Side-chain requirements of a minibinder directed at a Leptospira HNH endonuclease

The target was an HNH endonuclease from Leptospira, or possibly one domain of it, and the binder was a 72-residue protein with three helices.

Target sequence: MAEKNKLTNKDGKFVFKASHFRELLAKQEYKCYITNRDLTPEVTFAEHIVPLRLGGTHCQNNICLVHEILYRMKRYHSIDEIVEMSADVINNLGNKYGYKITKTKKR

Starting binder: NESIRMMGMPPGDPRFRELMVREARREIREIMREARNGSREERREARREARQILQDLVDFLADMERMRRRAQ

Predicted starting complex, target first:
Amino acid sequence: MAEKNKLTNKDGKFVFKASHFRELLAKQEYKCYITNRDLTPEVTFAEHIVPLRLGGTHCQNNICLVHEILYRMKRYHSIDEIVEMSADVINNLGNKYGYKITKTKKR
Amino acid sequence: NESIRMMGMPPGDPRFRELMVREARREIREIMREARNGSREERREARREARQILQDLVDFLADMERMRRRAQ
Repeated sequence: MAEKNKLTNKDGKFVFKASHFRELLAKQEYKCYITNRDLTPEVTFAEHIVPLRLGGTHCQNNICLVHEILYRMKRYHSIDEIVEMSADVINNLGNKYGYKITKTKKR
Repeated sequence: NESIRMMGMPPGDPRFRELMVREARREIREIMREARNGSREERREARREARQILQDLVDFLADMERMRRRAQ
């Protein structure tokens, strides 16, 4: 059911609207999609889940809301790339800040 | 595309709201134009849709205020 994505402009392109923003906020319970940090109007950014460069489309199903810090760190990278980079940061520097991680079996 | 440009700004930016209002106005004008020569039922449906678009904007502003209160 492609209900709300039907509200495109005349040239057929999806236009991100207030209703879409509100729906995402409710779905995410006002928290960042990736980090689960609280969102405020000043630190909330919409971001493509699958980057456009990797074949993602500009549609509501491919948009989430994230915290500004995560938004600026992620740019056009995939979530997988961000997770891998974050793990590298923690593996190299995490002990200094009291953090450790373990990797589950995954390649 | 202005829809993609809004993804690069937070909703607390006044320009974000200006773009939302502009898009809503354009959408309402299109809906009313397409229904102008329609049946009574079609015109009534168009008015309902336009009111929903305006209500969505009002609800958006309310959501922004709720986000601020949650962060306090």

The site on the target included a helical face bearing A18, F21, R22 and L25, loops carrying Y30, P41 and H58, and a strand running from T44 to H48. The binder met that strand with its first helix and the following loop, while its second helix lay near target K17 and its third crossed from the helical face to target Y30 and P41. All structures and binding effects were computed rather than measured. Each trial altered the best design so far, termed the incumbent, and was judged against it.

1. When M7F was applied, binding was predicted to remain about the same. In the binder's first helix, methionine had rested against target A46, E47, H48 and I63, with a backbone hydrogen bond to target Y71. Phenylalanine kept these and also reached target F16 and H58, but the wider contact brought no evident benefit and was not adopted.

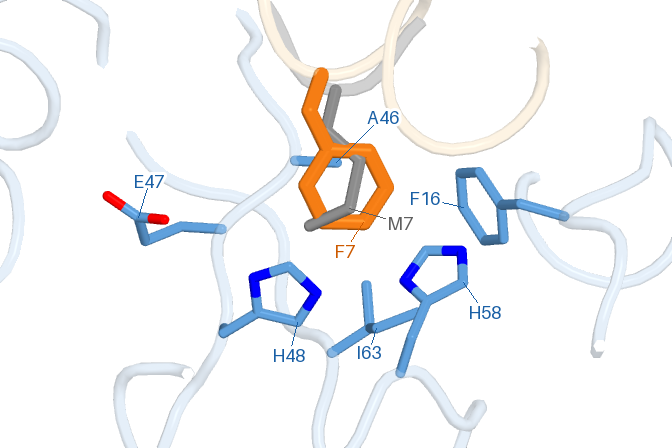
M7F near target F16, H48 and H58, with the old side chain gray, the new one orange and target residues blue. These views use one predicted model apiece and draw its polar contacts as dashes; only those that persist from model to model count as bonds in the text.

2. Introduced into the incumbent, R66K roughly preserved modelled binding. The third-helix arginine had hydrogen bonded to target Y30 while lying near the like charge of target R22, whereas lysine simply leaned on Y30. The loss of a bond and the relief of repulsion may have cancelled, and arginine stayed.

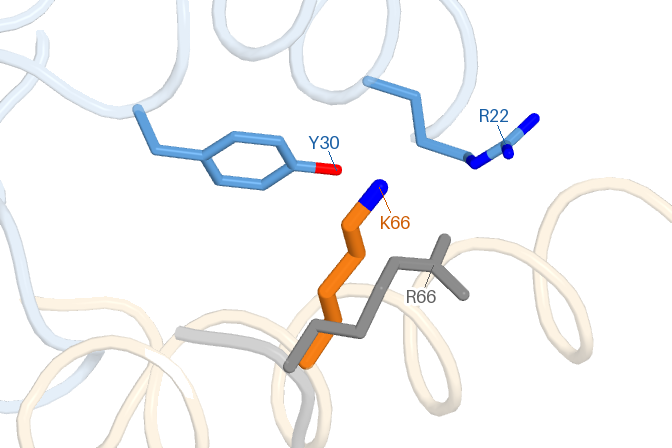
R66K beside target R22 and Y30.

3. M64Y+M67F was flagged for a large predicted loss of affinity. In the third helix, M64 had contacted target F21 and P41, and M67 had nestled among target L25, Y30, L39, T40 and P41. The variant could not be placed reliably and was discarded. Rigid rings may fit here less readily than flexible methionines, although neither substitution was tested alone.

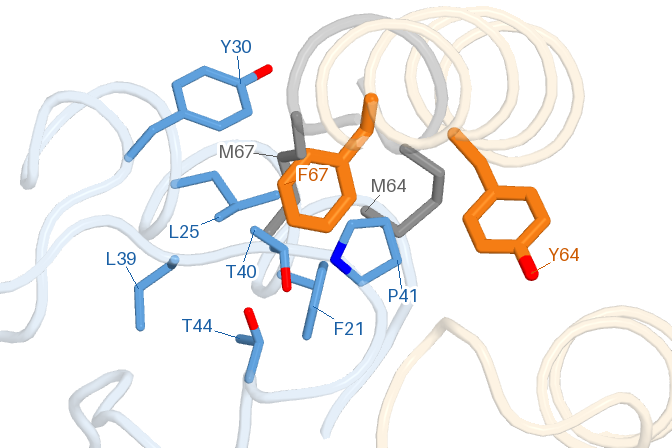
M64Y+M67F among target F21, L25, Y30 and P41.

4. For I4H, the computed effect on binding was essentially null. Histidine lay against target H58 as isoleucine had, suggesting that this first-helix position did not require an aliphatic side chain. The incumbent stood.

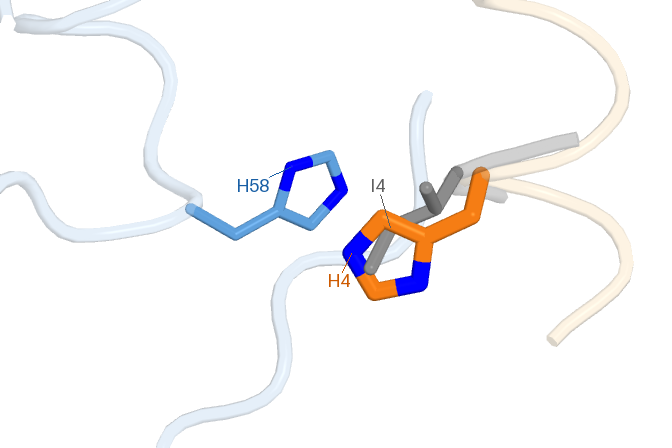
I4H next to target H58.

5. Relative to the incumbent, N1K seemed to leave predicted complex formation unaffected. The binder's terminal asparagine had only grazed target F14, and lysine found no lasting partner, so little was apparently at stake. The substitution was not kept.

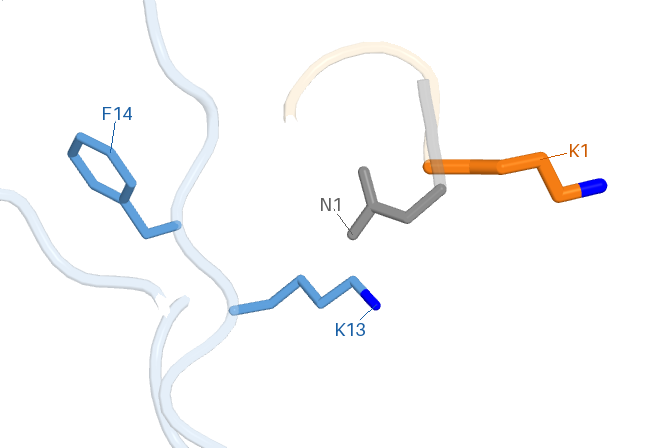
N1K with target K13 and F14.

6. When P10L+R70Q was applied, modelled binding weakened sharply. Binder P10, in the loop, had lain against target E42 and F45. Binder R70, in the third helix, had contacted target Y30 and formed a salt bridge with target D38, despite the nearby positive charge of target K31. No dependable binding geometry emerged, and the pair was rejected. Either an altered loop or the lost charge pair could have been responsible.

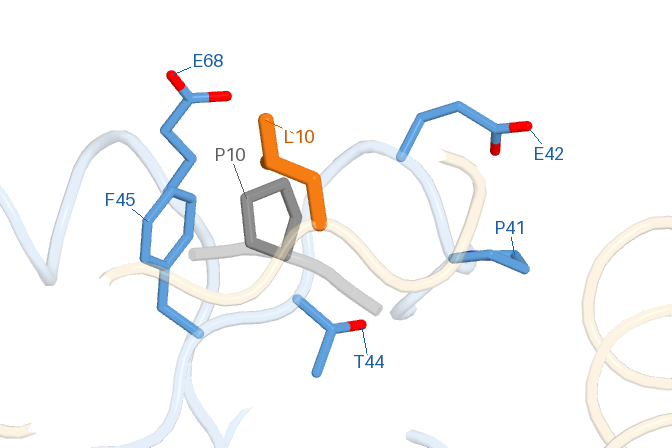
P10L near target P41, E42, T44 and F45.

7. Built into the incumbent, D63W loosened predicted binding. The third-helix aspartate had formed a salt bridge with target R22 and a hydrogen bond with target Y30. A bulky neutral ring was probably a poor replacement in this polar setting, although the variant's placement was too uncertain to show how. Aspartate was retained.

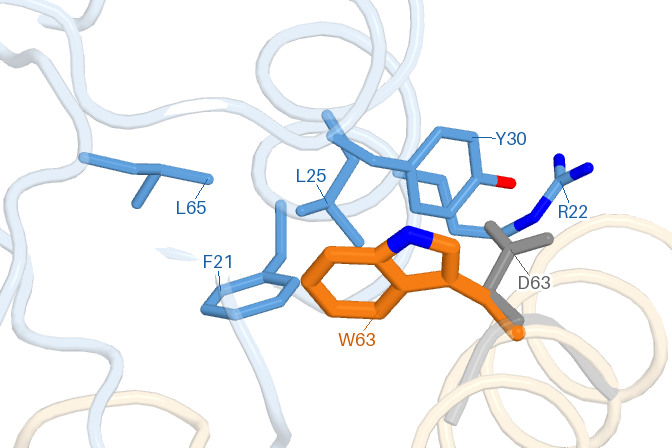
D63W laid onto the earlier design's pose, with target R22, L25 and Y30.

8. M7A+M64V registered as a likely loss of predicted affinity. Alanine no longer reached the target strand, and valine kept target P41 but lost F21. The binder shifted, and its S3 parted from target V15 and H58. Shorter side chains plausibly left both patches underfilled, but their separate effects were unresolved, and neither substitution was kept.

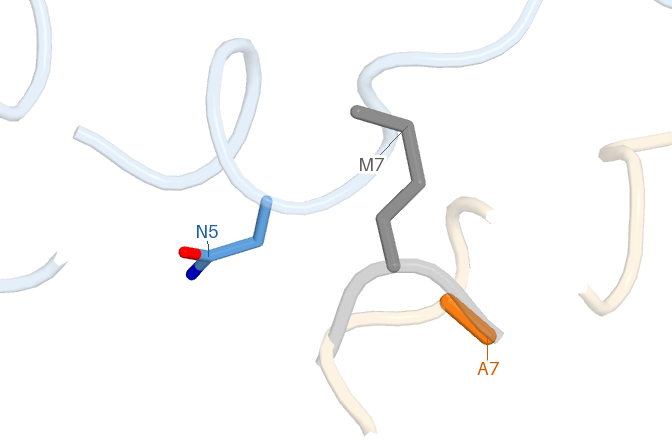
M7A with target N5, the old binder laid onto the new pose.

9. Bearing M9I, the binder was predicted to bind more strongly, and it became the incumbent. Both residues at this loop position merely brushed target T44 and F45, so the contacts did not explain the gain. A branched side chain might have restrained the loop.

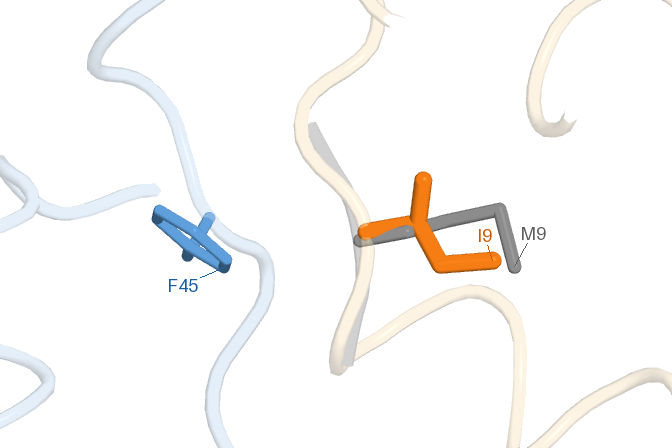
M9I beside target F45.

10. For D63Q+R70G, the computed effect on binding was unfavorable. Glutamine kept the hydrogen bond to target Y30 but lost the salt bridge to target R22, while glycine gave up contact with Y30 and may have destabilized the helix end. The result agreed with a role for negative charge at binder position 63 without isolating it, and the pair was dropped.

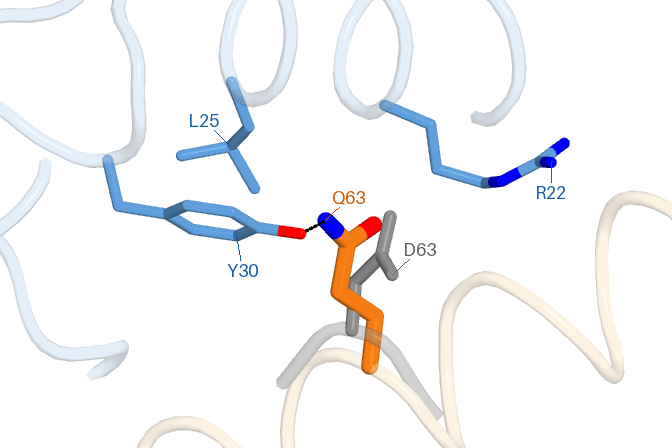
D63Q among target R22, L25 and Y30.

11. Retested on the incumbent carrying I9, M7F seemed to leave modelled complex formation unaffected. The ring added contact with target F16, and the backbone bonded to target Y71. Extra bulk again offered no clear advantage, so methionine remained.

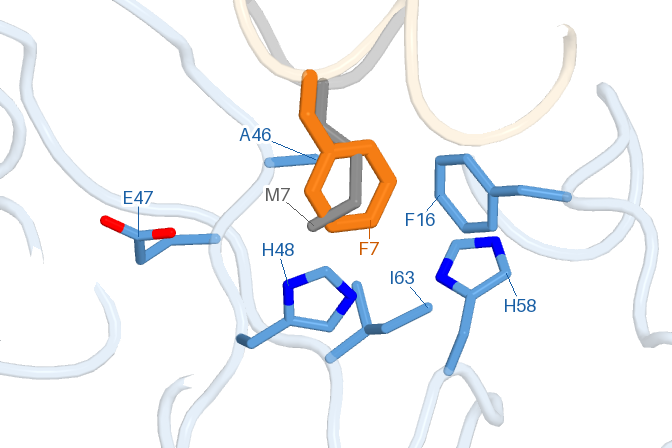
M7F with target F16, A46, E47, H48, H58 and I63.

12. When L57Q+R68M was applied to the third helix, predicted binding weakened. Glutamine lost a marginal contact with target A18, and methionine stayed against target P41 but could not form arginine's salt bridge to target E42. That bridge offered the simplest explanation, although a polar residue at position 57 might also have disturbed the binder's fold. Neither was carried forward.

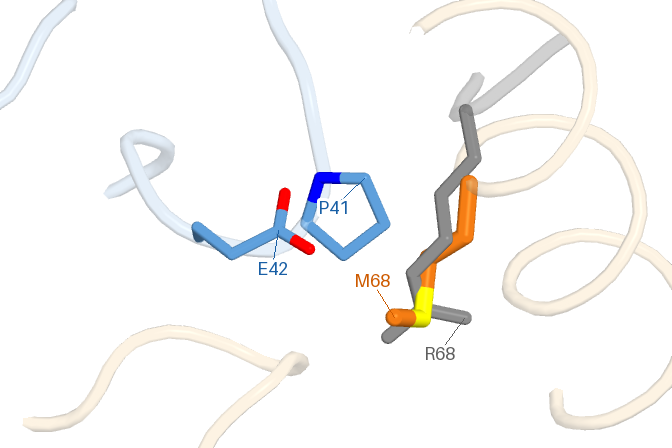
R68M beside target P41 and E42.

13. Placed in the incumbent, M20I approximately preserved computed binding. The second-helix methionine had touched target K17 and A18, whereas isoleucine made no persistent contact, suggesting that this packing was dispensable. The incumbent was unchanged.

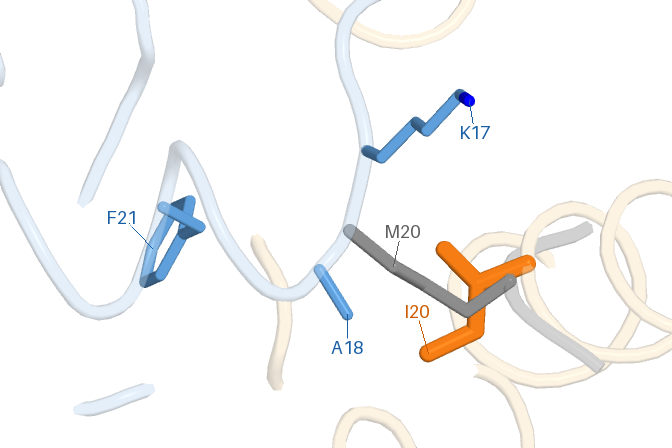
M20I near target K17, A18 and F21.

14. I4L+D59L was flagged for a predicted affinity gain and became the incumbent. Binder L4 maintained the contact with target H58. In the third helix, L59 surrendered the salt bridge to target R22 but kept its packing and backbone hydrogen bond there, and binder M7 regained its backbone bond to target Y71. Leucine may suit the aliphatic stem of arginine, but neither substitution could be credited alone.

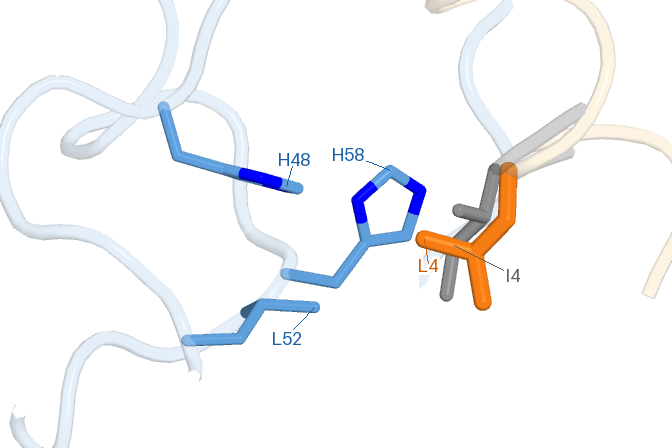
I4L with target H48, L52 and H58.

15. Bearing L4A, the binder was expected to bind with much the same strength. Alanine lost touch with target H58, while binder E30 gained a salt bridge to target K10. This tolerance hinted, without proof, that D59L had mattered more in the preceding trial. Leucine stayed at position 4.

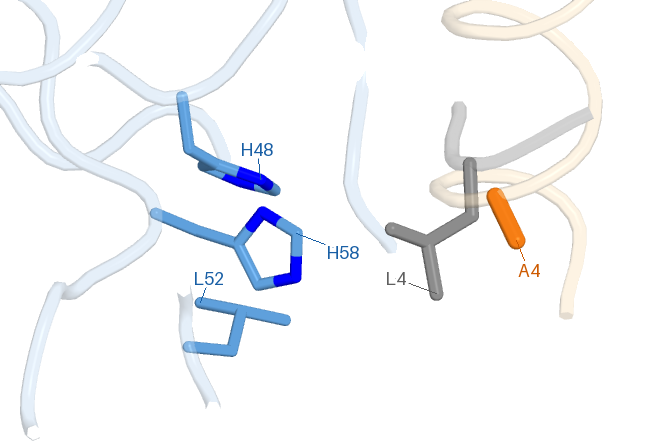
L4A with target H48, L52 and H58.

16. For P11A, the computed effect on binding was favorable, and it was carried forward. Alanine still lay against target F21 and T44, and although it lost proline's packing against target P41, its backbone hydrogen bonded to those of P41 and T44. Proline lacks an amide hydrogen, so replacing it probably let the binder's loop pair more fully with the target backbone.

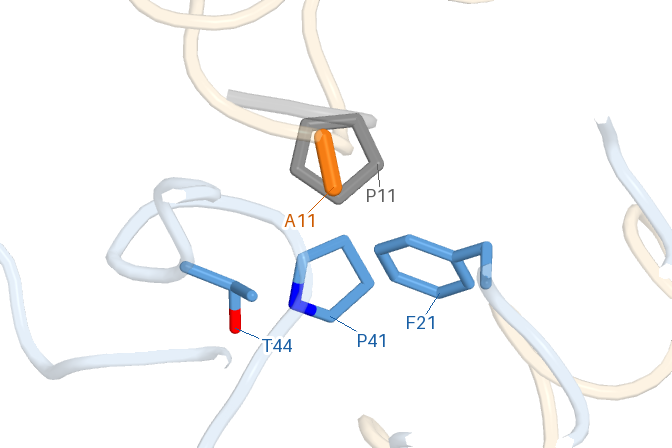
P11A among target F21, P41 and T44.

17. Relative to the incumbent, A11G seemed to disfavor predicted complex formation. Glycine kept the backbone bond to target T44 but lost the one to target P41, along with the packing against target F21 and T44. Alanine, which was retained, apparently combined the amide hydrogen that proline lacked with the side chain that glycine lacked.

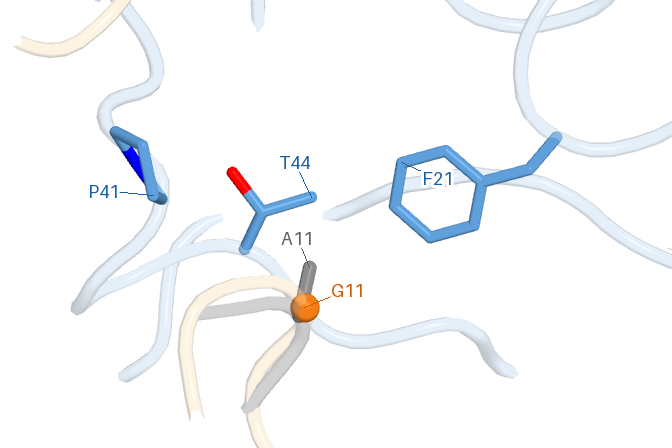
A11G among target F21, P41 and T44.

18. When M7L+R26T was applied, modelled binding persisted with little change. Leucine reproduced methionine's contacts except that with target I63, and threonine in the second helix lost only a glancing contact with target N9. The pair was not adopted, but it suggested that several sizeable hydrophobic residues could serve at binder position 7.

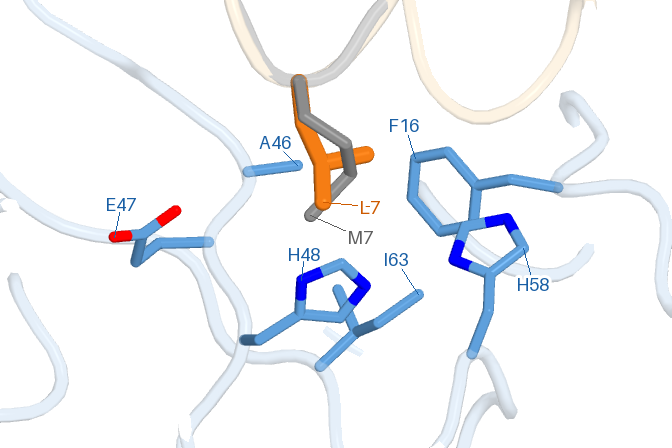
M7L near target A46, E47, H48 and H58.

The best design was that of trial 16, which carried I4L+M9I+P11A+D59L and was predicted to bind far better than the starting binder, with a confidently modelled interface.

Final binder: NESLRMMGIPAGDPRFRELMVREARREIREIMREARNGSREERREARREARQILQDLVLFLADMERMRRRAQ

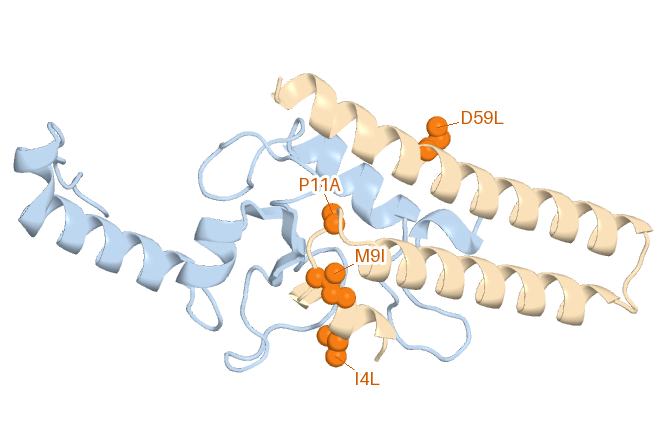
The final complex, with the target pale blue, the binder pale orange and side chains that differ from the start as orange spheres.

Along the target strand, the predictions favored a sizeable hydrophobic residue at binder position 7, where methionine, phenylalanine and leucine performed similarly. In the binder's loop they favored isoleucine at position 9 and alanine at position 11, the latter offering a methyl group to target F21 and backbone hydrogen bonds to target P41 and T44.

On the binder's third helix, the favored arrangement placed the untested F60 and flexible methionines at 64 and 67 over the patch formed by target F21, L25 and P41. Around them, aspartate at 63 paired with target R22, and arginines at 68 and 70 met target E42 and Y30, respectively. Leucine served at 59, so not every salt bridge needed preserving. Most of this evidence came from paired substitutions and was correspondingly less certain.

Binder positions 1, 4, 20, 26 and 66 tolerated the replacements tried. The predictions argued against glycine at 11 and tryptophan at 63, and against pairs that put aromatic rings at 64 and 67, shortened 7 and 64, or removed binder P10, D63, R68 or R70.